Scientist: The target is the Rha family transcriptional regulator from Aquitalea sp. USM4, perhaps one domain of it: MEPIDKAISLAGNPTRLAKLVGLSQPTVRAWKLREKRIEADNVLKVSAALGYQVTPHELRPDIYPFETDAIPHEFREVLKEGK
The binder is a nanobody, and this starting sequence serves as the first baseline: QVQLVESGGGSVQAGGSLRLSCAASGNTSSINTVGWFRQAPGKEREGVAALETMLGSTYYADSVKGRFTVSLDNAKNTVYLQMNSLKPEDTALYYCAAVNSILGKFALRERLYKYWGQGTQVTVSA
Which part of the target does it sit on?

Colleague: A surface built mostly from helices. One stretch of the target, around Arg16, Lys19 and Leu20, is basic and greasy. Another, from Glu74 to Gly82, mixes acidic residues with Phe75, Val78 and Leu79. Between them lie Ala48 to Leu50 and a loop with Gly51 and Gln53. The binder reaches all this mainly through CDR2 and CDR3, numbered here simply by position along the chain. Structures and outcomes alike are computed, not measured: they are predictions of binding that rest on a model's score for the interface.

Scientist: Start in CDR3 with G104I+F106R. What does this variant do?

Colleague: Computed binding goes down, so the baseline stays. Binder Phe106 packs against target Val78, Leu79 and Gly82, while Arg106 keeps only Val78. Ile104 gains a contact with target Leu10, where Gly104 just grazes Gln53. A charged side chain is probably a poor stand-in for Phe on this greasy patch.

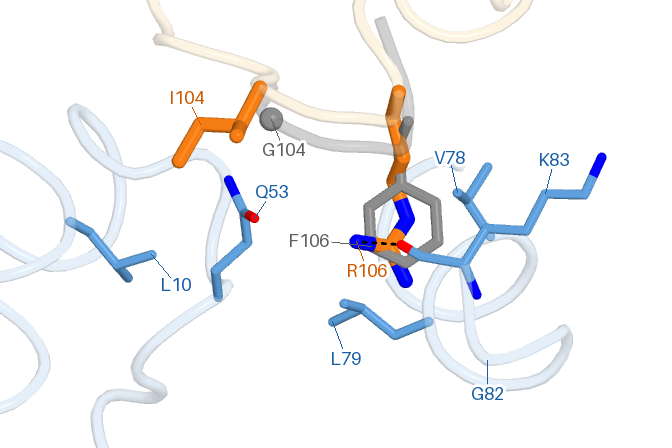
Close-up of F106R and G104I, with the old side chains gray, the new ones orange and target residues including Leu10, Val78 and Leu79 blue. The close-ups each come from a single predicted structure, whose polar contacts are dashed; the text follows the consensus of the predictions, so the two can differ.

Scientist: Next, M54Y in CDR2 with S101A and F106L in CDR3?

Colleague: It is expected to be a much weaker binder, and the baseline is unchanged. Met54 lies on target Lys19 and Leu20; Tyr54 shifts to Arg16, with a hydrogen bond from its own backbone. Ala101 loses the Ser101 hydrogen bond to the backbone of target Ala48, and Leu106 loses Gly82. Binder Leu103 and Leu112 also lose contacts, with Phe75 and Glu74. The losses are spread widely, so no single substitution can be blamed.

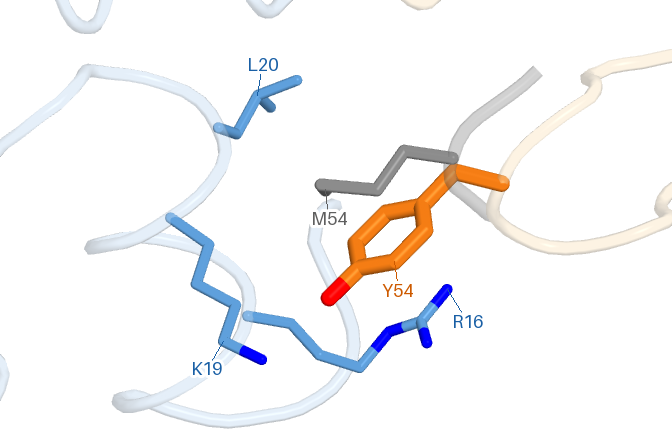
Close-up of M54Y beside target Arg16, Lys19 and Leu20.

Scientist: And I102L+G104N+R109Y, all in CDR3?

Colleague: This variant is far inferior by the score and is not adopted. Leu102 keeps target Leu20 but loses Leu50 and one of two backbone hydrogen bonds, the one with Gly51. Asn104 gains a hydrogen bond to Gln53. Tyr109 still touches Val78 but cannot form the salt bridge that Arg109 makes with target Glu81. Losing that charge pair is a likely part of the cost.

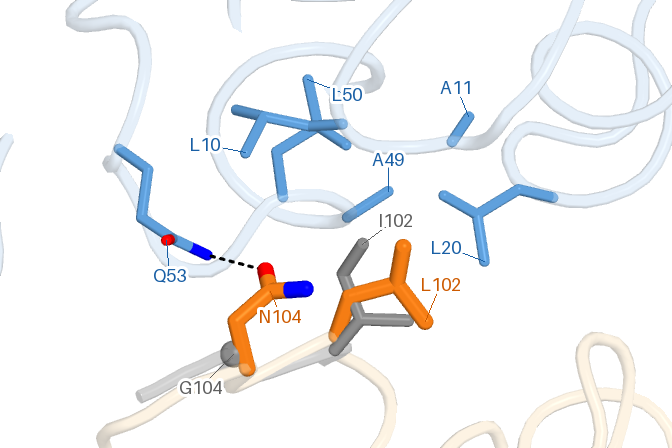
Close-up of I102L and G104N near target Leu20, Ala49, Leu50 and Gln53.

Scientist: What about a large aromatic in CDR2 and a polar ring in CDR3, M54W+L103H?

Colleague: Predicted binding is sharply reduced, and the baseline holds. In that baseline, Met54 covers target Lys19 and Leu20, and Leu103 rests on Phe75. The model does not settle on a trustworthy arrangement for the variant, so there are no new contacts to explain the drop.

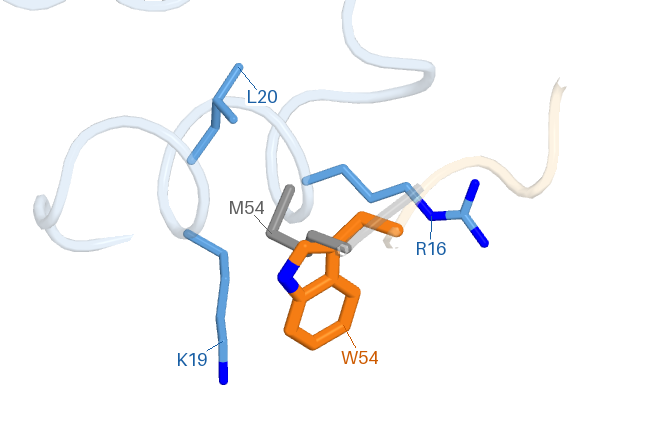
Close-up of M54W beside target Arg16, Lys19 and Leu20.

Scientist: The same Trp with a different partner, then: M54W+F106N?

Colleague: Deleterious again by prediction, though less severely; the baseline remains. Here Trp54 has a readable pose, touching target Arg16 and Leu20 but giving up Lys19. Asn106 keeps Val78 and loses Leu79 and Gly82. Asn is small and polar, which probably suits this greasy patch less well than Phe.

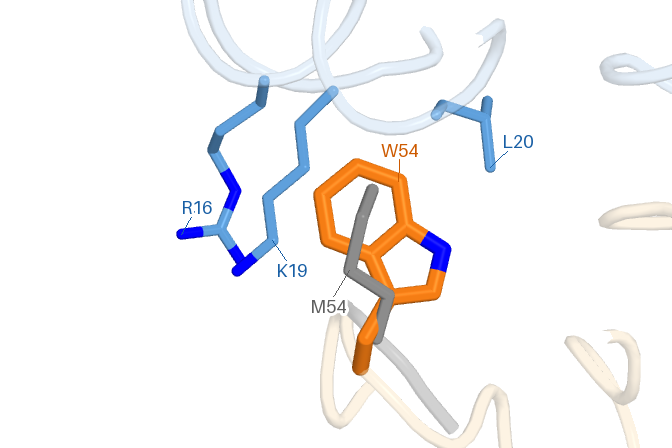
Close-up of M54W with target Arg16, Lys19 and Leu20 drawn.

Scientist: Suppose three CDR3 side chains are trimmed: S101G+L103G+L112A?

Colleague: Computed binding falls a long way, and none of the three is kept. The baseline residues do varied work: Ser101 hydrogen-bonds to the backbone of target Ala48, Leu103 packs on Phe75, and Leu112 covers Glu74, Phe75 and Val78. The variant has no reliable modelled pose, but removing so much side chain plausibly leaves too little to hold the surface.

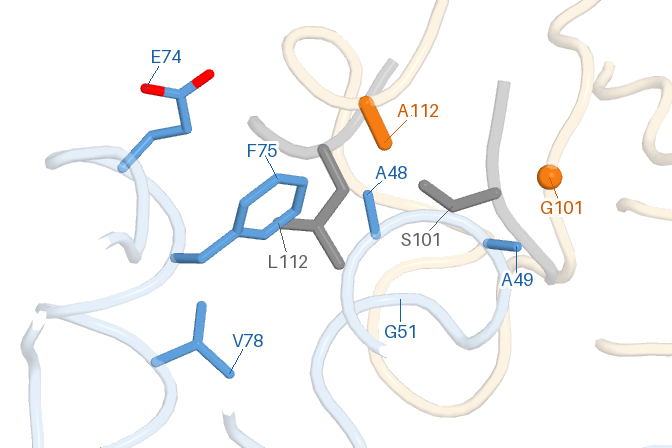
Close-up of L112A and S101G near target Ala48, Glu74, Phe75 and Val78.

Scientist: Now L55Y in CDR2 with R111K in CDR3?

Colleague: The variant is predicted to be beneficial, so both substitutions are carried forward into a new baseline. Tyr55 keeps the Leu55 contact with target Arg16 but drops Ala11. Arg111 packs on Glu77 and Val78; Lys111 keeps Val78 and forms a salt bridge with Glu77. Phe106 gains Gln53, while Leu103 loses its firm contact with Phe75. The new charge pair is a reasonable explanation, but the two changes are not separated.

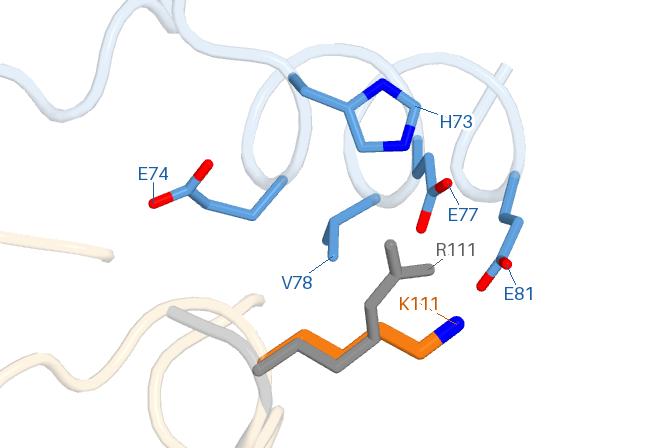
Close-up of R111K near target Glu74, Glu77, Val78 and Glu81.

Scientist: From that baseline, I102L+K111F+L112M?

Colleague: A far weaker binder is expected, and the baseline stays put. Ile102 packs on target Leu20 and Leu50 and shares backbone hydrogen bonds with Ala49 and Gly51. Leu112 lies over Glu74, Phe75 and Val78. The variant's pose is too uncertain to compare, but Phe111 carries no charge to pair with Glu77, which probably hurts.

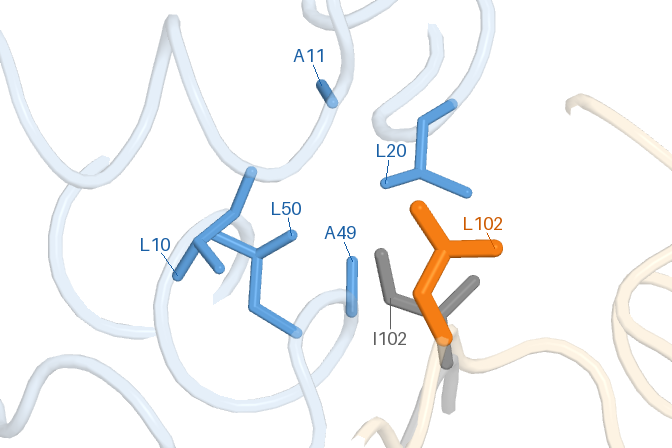
Close-up of I102L near target Leu10, Leu20, Ala49 and Leu50.

Scientist: And M54H+K111R+L112Y, which puts Arg back at 111?

Colleague: By the score it is greatly inferior, so Lys111 and its neighbors are retained. His54 keeps target Leu20 but loses Lys19. Arg111 packs on Glu77 and hydrogen-bonds to the backbone of Glu74, without the salt bridge to Glu77. Tyr112 holds all of Leu112's contacts and adds a hydrogen bond to the backbone of Val78. Elsewhere, Phe106 trades Leu79 for Glu81, and Arg109 loses Val78. The lost salt bridge may contribute, but extra hydrogen bonds clearly do not rescue this variant.

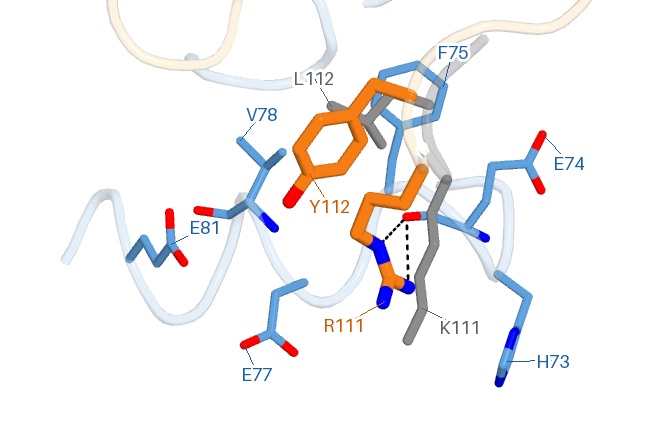
Close-up of L112Y and K111R near target Glu74, Phe75, Glu77 and Val78.

Scientist: Tyr112 again, now as L103D+R109Q+L112Y?

Colleague: Predicted binding drops steeply, and nothing is adopted. In the current baseline Leu103 only grazes target Gly51, Gln53 and Phe75, while Arg109 packs on Val78 and pairs with Glu81. No dependable pose emerges for the variant. Gln109 is neutral, so it cannot replace Arg109's salt bridge, a probable part of the loss.

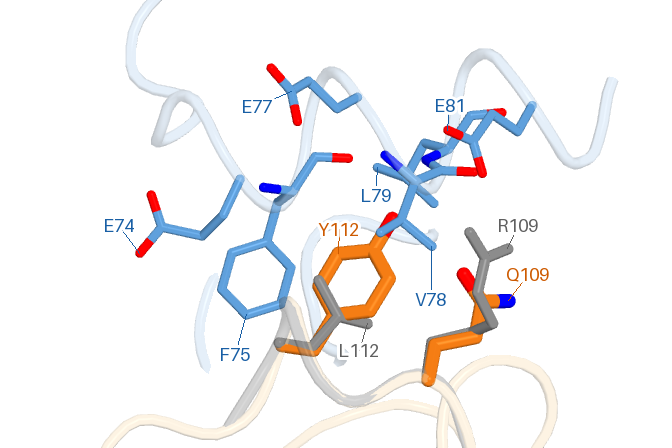
Close-up of L112Y and R109Q, the variant laid onto the earlier design's pose, with target Glu74, Phe75, Val78 and Glu81.

Scientist: Something subtler at 103, with a stiff residue next to it: L103I+G104P?

Colleague: Strongly deleterious, according to the prediction, and the baseline is kept. Ile103 grazes the same three target residues as Leu103, and Pro104 even packs on Gln53. The recorded losses are elsewhere: Phe106 lets go of Gln53 and Arg109 of Val78. These contacts alone do not account for so large a fall.

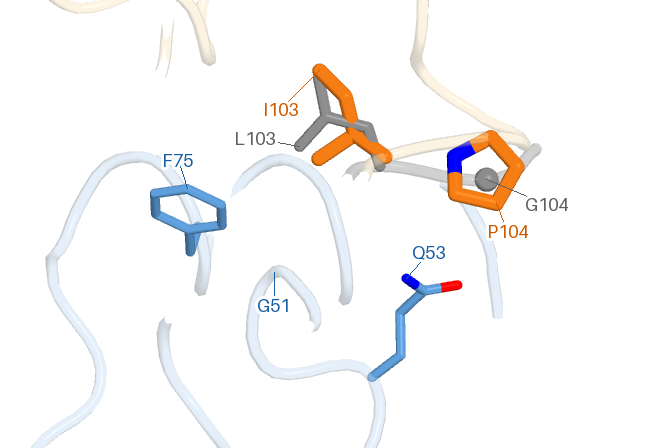
Close-up of L103I and G104P near target Gly51, Gln53 and Phe75.

Scientist: What happens with N32L in CDR1 plus F106Y in CDR3?

Colleague: Computed binding goes up, and both substitutions join the baseline. Asn32 hardly meets target Leu20, whereas Leu32 packs on both Leu20 and Ala49. Tyr106 keeps all of Phe106's contacts: Gln53, Val78, Leu79 and Gly82. Tyr55 also reaches Leu20. A greasy side chain at 32 facing greasy target residues is a likely source of the gain, though F106Y may share in it.

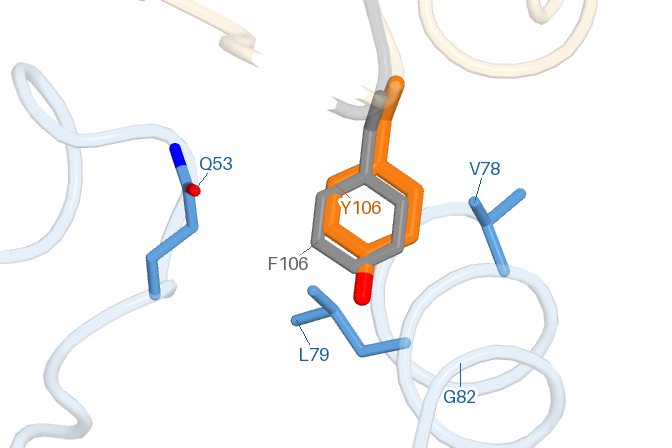
Close-up of F106Y near target Gln53, Val78, Leu79 and Gly82.

Scientist: Building on that, Y55F+N100T+G104S?

Colleague: The variant is superior by the score, and all three substitutions carry forward. Phe55 covers the same target residues as Tyr55: Arg16, Lys19 and Leu20. Thr100, like Asn100, only brushes Ala48 and Ala49. Ser104 adds a hydrogen bond to Gln53, which may help, while Tyr106 loses Gly82. How the benefit divides among the three is unknown.

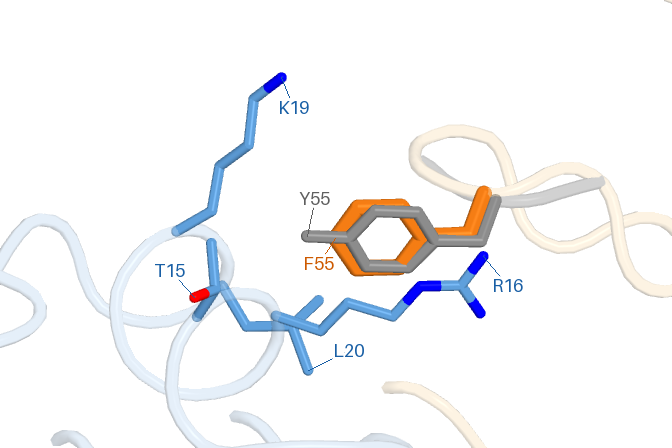
Close-up of Y55F near target Arg16, Lys19 and Leu20.

Scientist: Can CDR1 take an aromatic? Try L32Y+T100I.

Colleague: It is predicted to bind far less well, and the baseline keeps Leu32 and Thr100. Tyr32 stays on target Leu20 and hydrogen-bonds to its backbone, but loses Ala49. Ile100 makes the same faint contacts as Thr100. The more polar Tyr probably fits this greasy spot less well than Leu, yet the contacts do not explain the full size of the drop.

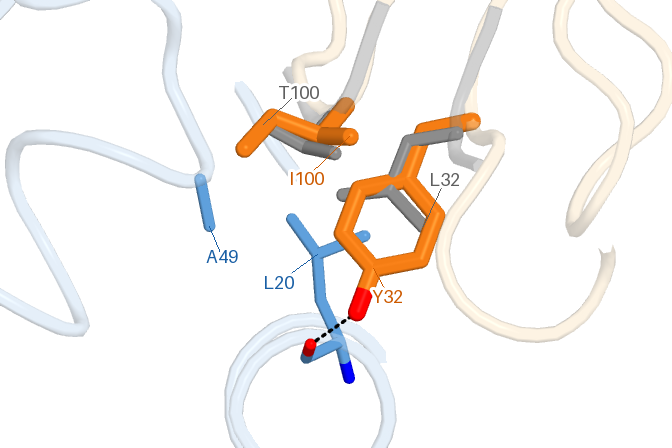
Close-up of L32Y and T100I near target Leu20 and Ala49.

Scientist: Then L32Y with a CDR2 change instead, L32Y+F55I?

Colleague: Again computed binding is heavily reduced, so neither is taken up. Tyr32 repeats its trade, gaining the hydrogen bond to the backbone of target Leu20 and losing Ala49. Ile55 keeps only Arg16, where Phe55 also covers Lys19 and Leu20. Ile102 gains a hydrogen bond from its backbone to Gln53, which evidently does not compensate. Losing the broad aromatic ring at 55 is a plausible contributor.

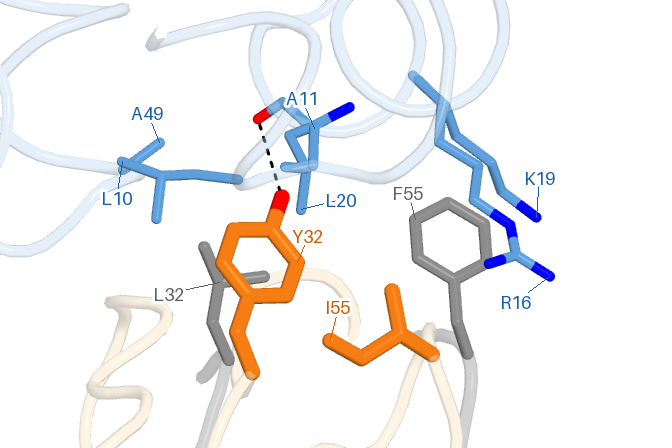
Close-up of F55I and L32Y near target Arg16, Lys19, Leu20 and Ala49.

Scientist: How about two light CDR3 changes, S101A+S104T?

Colleague: Predicted binding is essentially unchanged, and the baseline keeps both serines. Ala101 loses the hydrogen bond to the backbone of target Ala48 but packs on Ala49. Thr104 preserves the hydrogen bond to Gln53, and Ile102 adds one from its backbone to the same residue. These small gains and losses may simply balance.

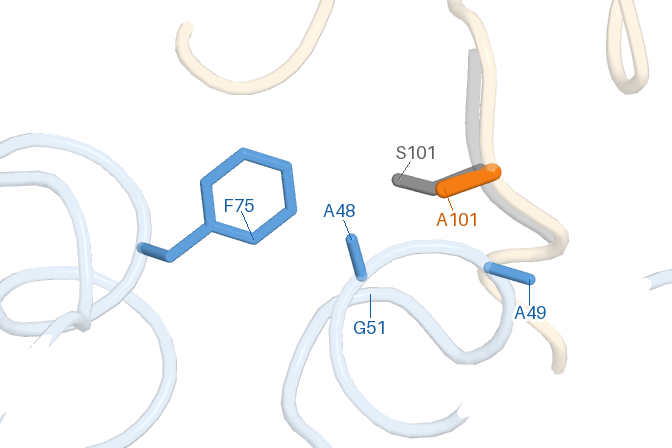
Close-up of S101A near target Ala48, Ala49, Gly51 and Phe75.

Scientist: And L32V+F55Y+K111Y, one substitution in each CDR?

Colleague: This is expected to be a much weaker binder, and the baseline stands. Val32 holds target Leu20 but not Ala49. Tyr55 keeps Arg16 and loses Lys19 and Leu20. Tyr111 only skims Glu74, giving up Val78 and the salt bridge with Glu77. That missing charge pair is a likely factor, alongside the thinner packing.

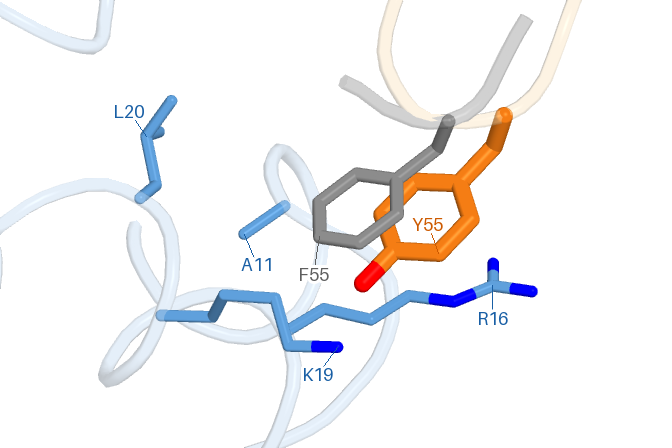
Close-up of F55Y near target Ala11, Arg16, Lys19 and Leu20.

Scientist: So where does the baseline end up?

Colleague: With N32L, L55F, N100T, G104S, F106Y and R111K relative to the start. It is predicted to bind far better than the starting design, with a confidently modelled interface: QVQLVESGGGSVQAGGSLRLSCAASGNTSSILTVGWFRQAPGKEREGVAALETMFGSTYYADSVKGRFTVSLDNAKNTVYLQMNSLKPEDTALYYCAAVTSILSKYALREKLYKYWGQGTQVTVSA

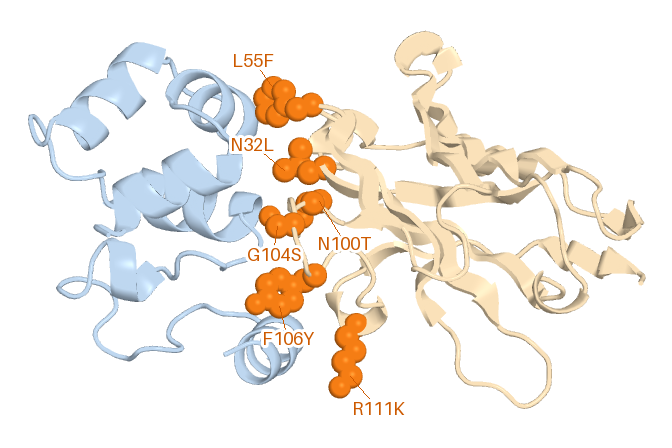
The whole final complex, with the target pale blue, the binder pale orange and the side chains that differ from the start as orange spheres.

Scientist: What does this target want from a binder, then?

Colleague: Around target Arg16 to Leu20, the predictions favor Leu at 32, Met at 54 and an aromatic at 55. Variants with Tyr or Val at 32 score much worse, as do those with Ile at 55. Tyr, Trp and His at 54 all appear in losing variants.

In the middle, keep Ile102, whose swaps to Leu come only in poor variants. Ser104 offers a hydrogen bond to target Gln53, and Thr seems tolerated there. Ser101 looks replaceable by Ala in the final background, despite its hydrogen bond.

Along the acidic helix, the predictions favor positive charge: Arg109 facing target Glu81 and Lys111 facing Glu77. Uncharged replacements at either position come with large losses. Leu103 and Leu112 are best left alone, and position 106 wants an aromatic, Phe or Tyr, against Val78 and Leu79.

What to avoid is charge or small polar groups at 106, lost charge at 109 or 111, and trimmed side chains across CDR3. An added hydrogen bond is no guarantee of a better score either. Every variant combines substitutions, so each of these lessons is a leaning, not an isolated effect, and whether any of these designs really binds is unknown.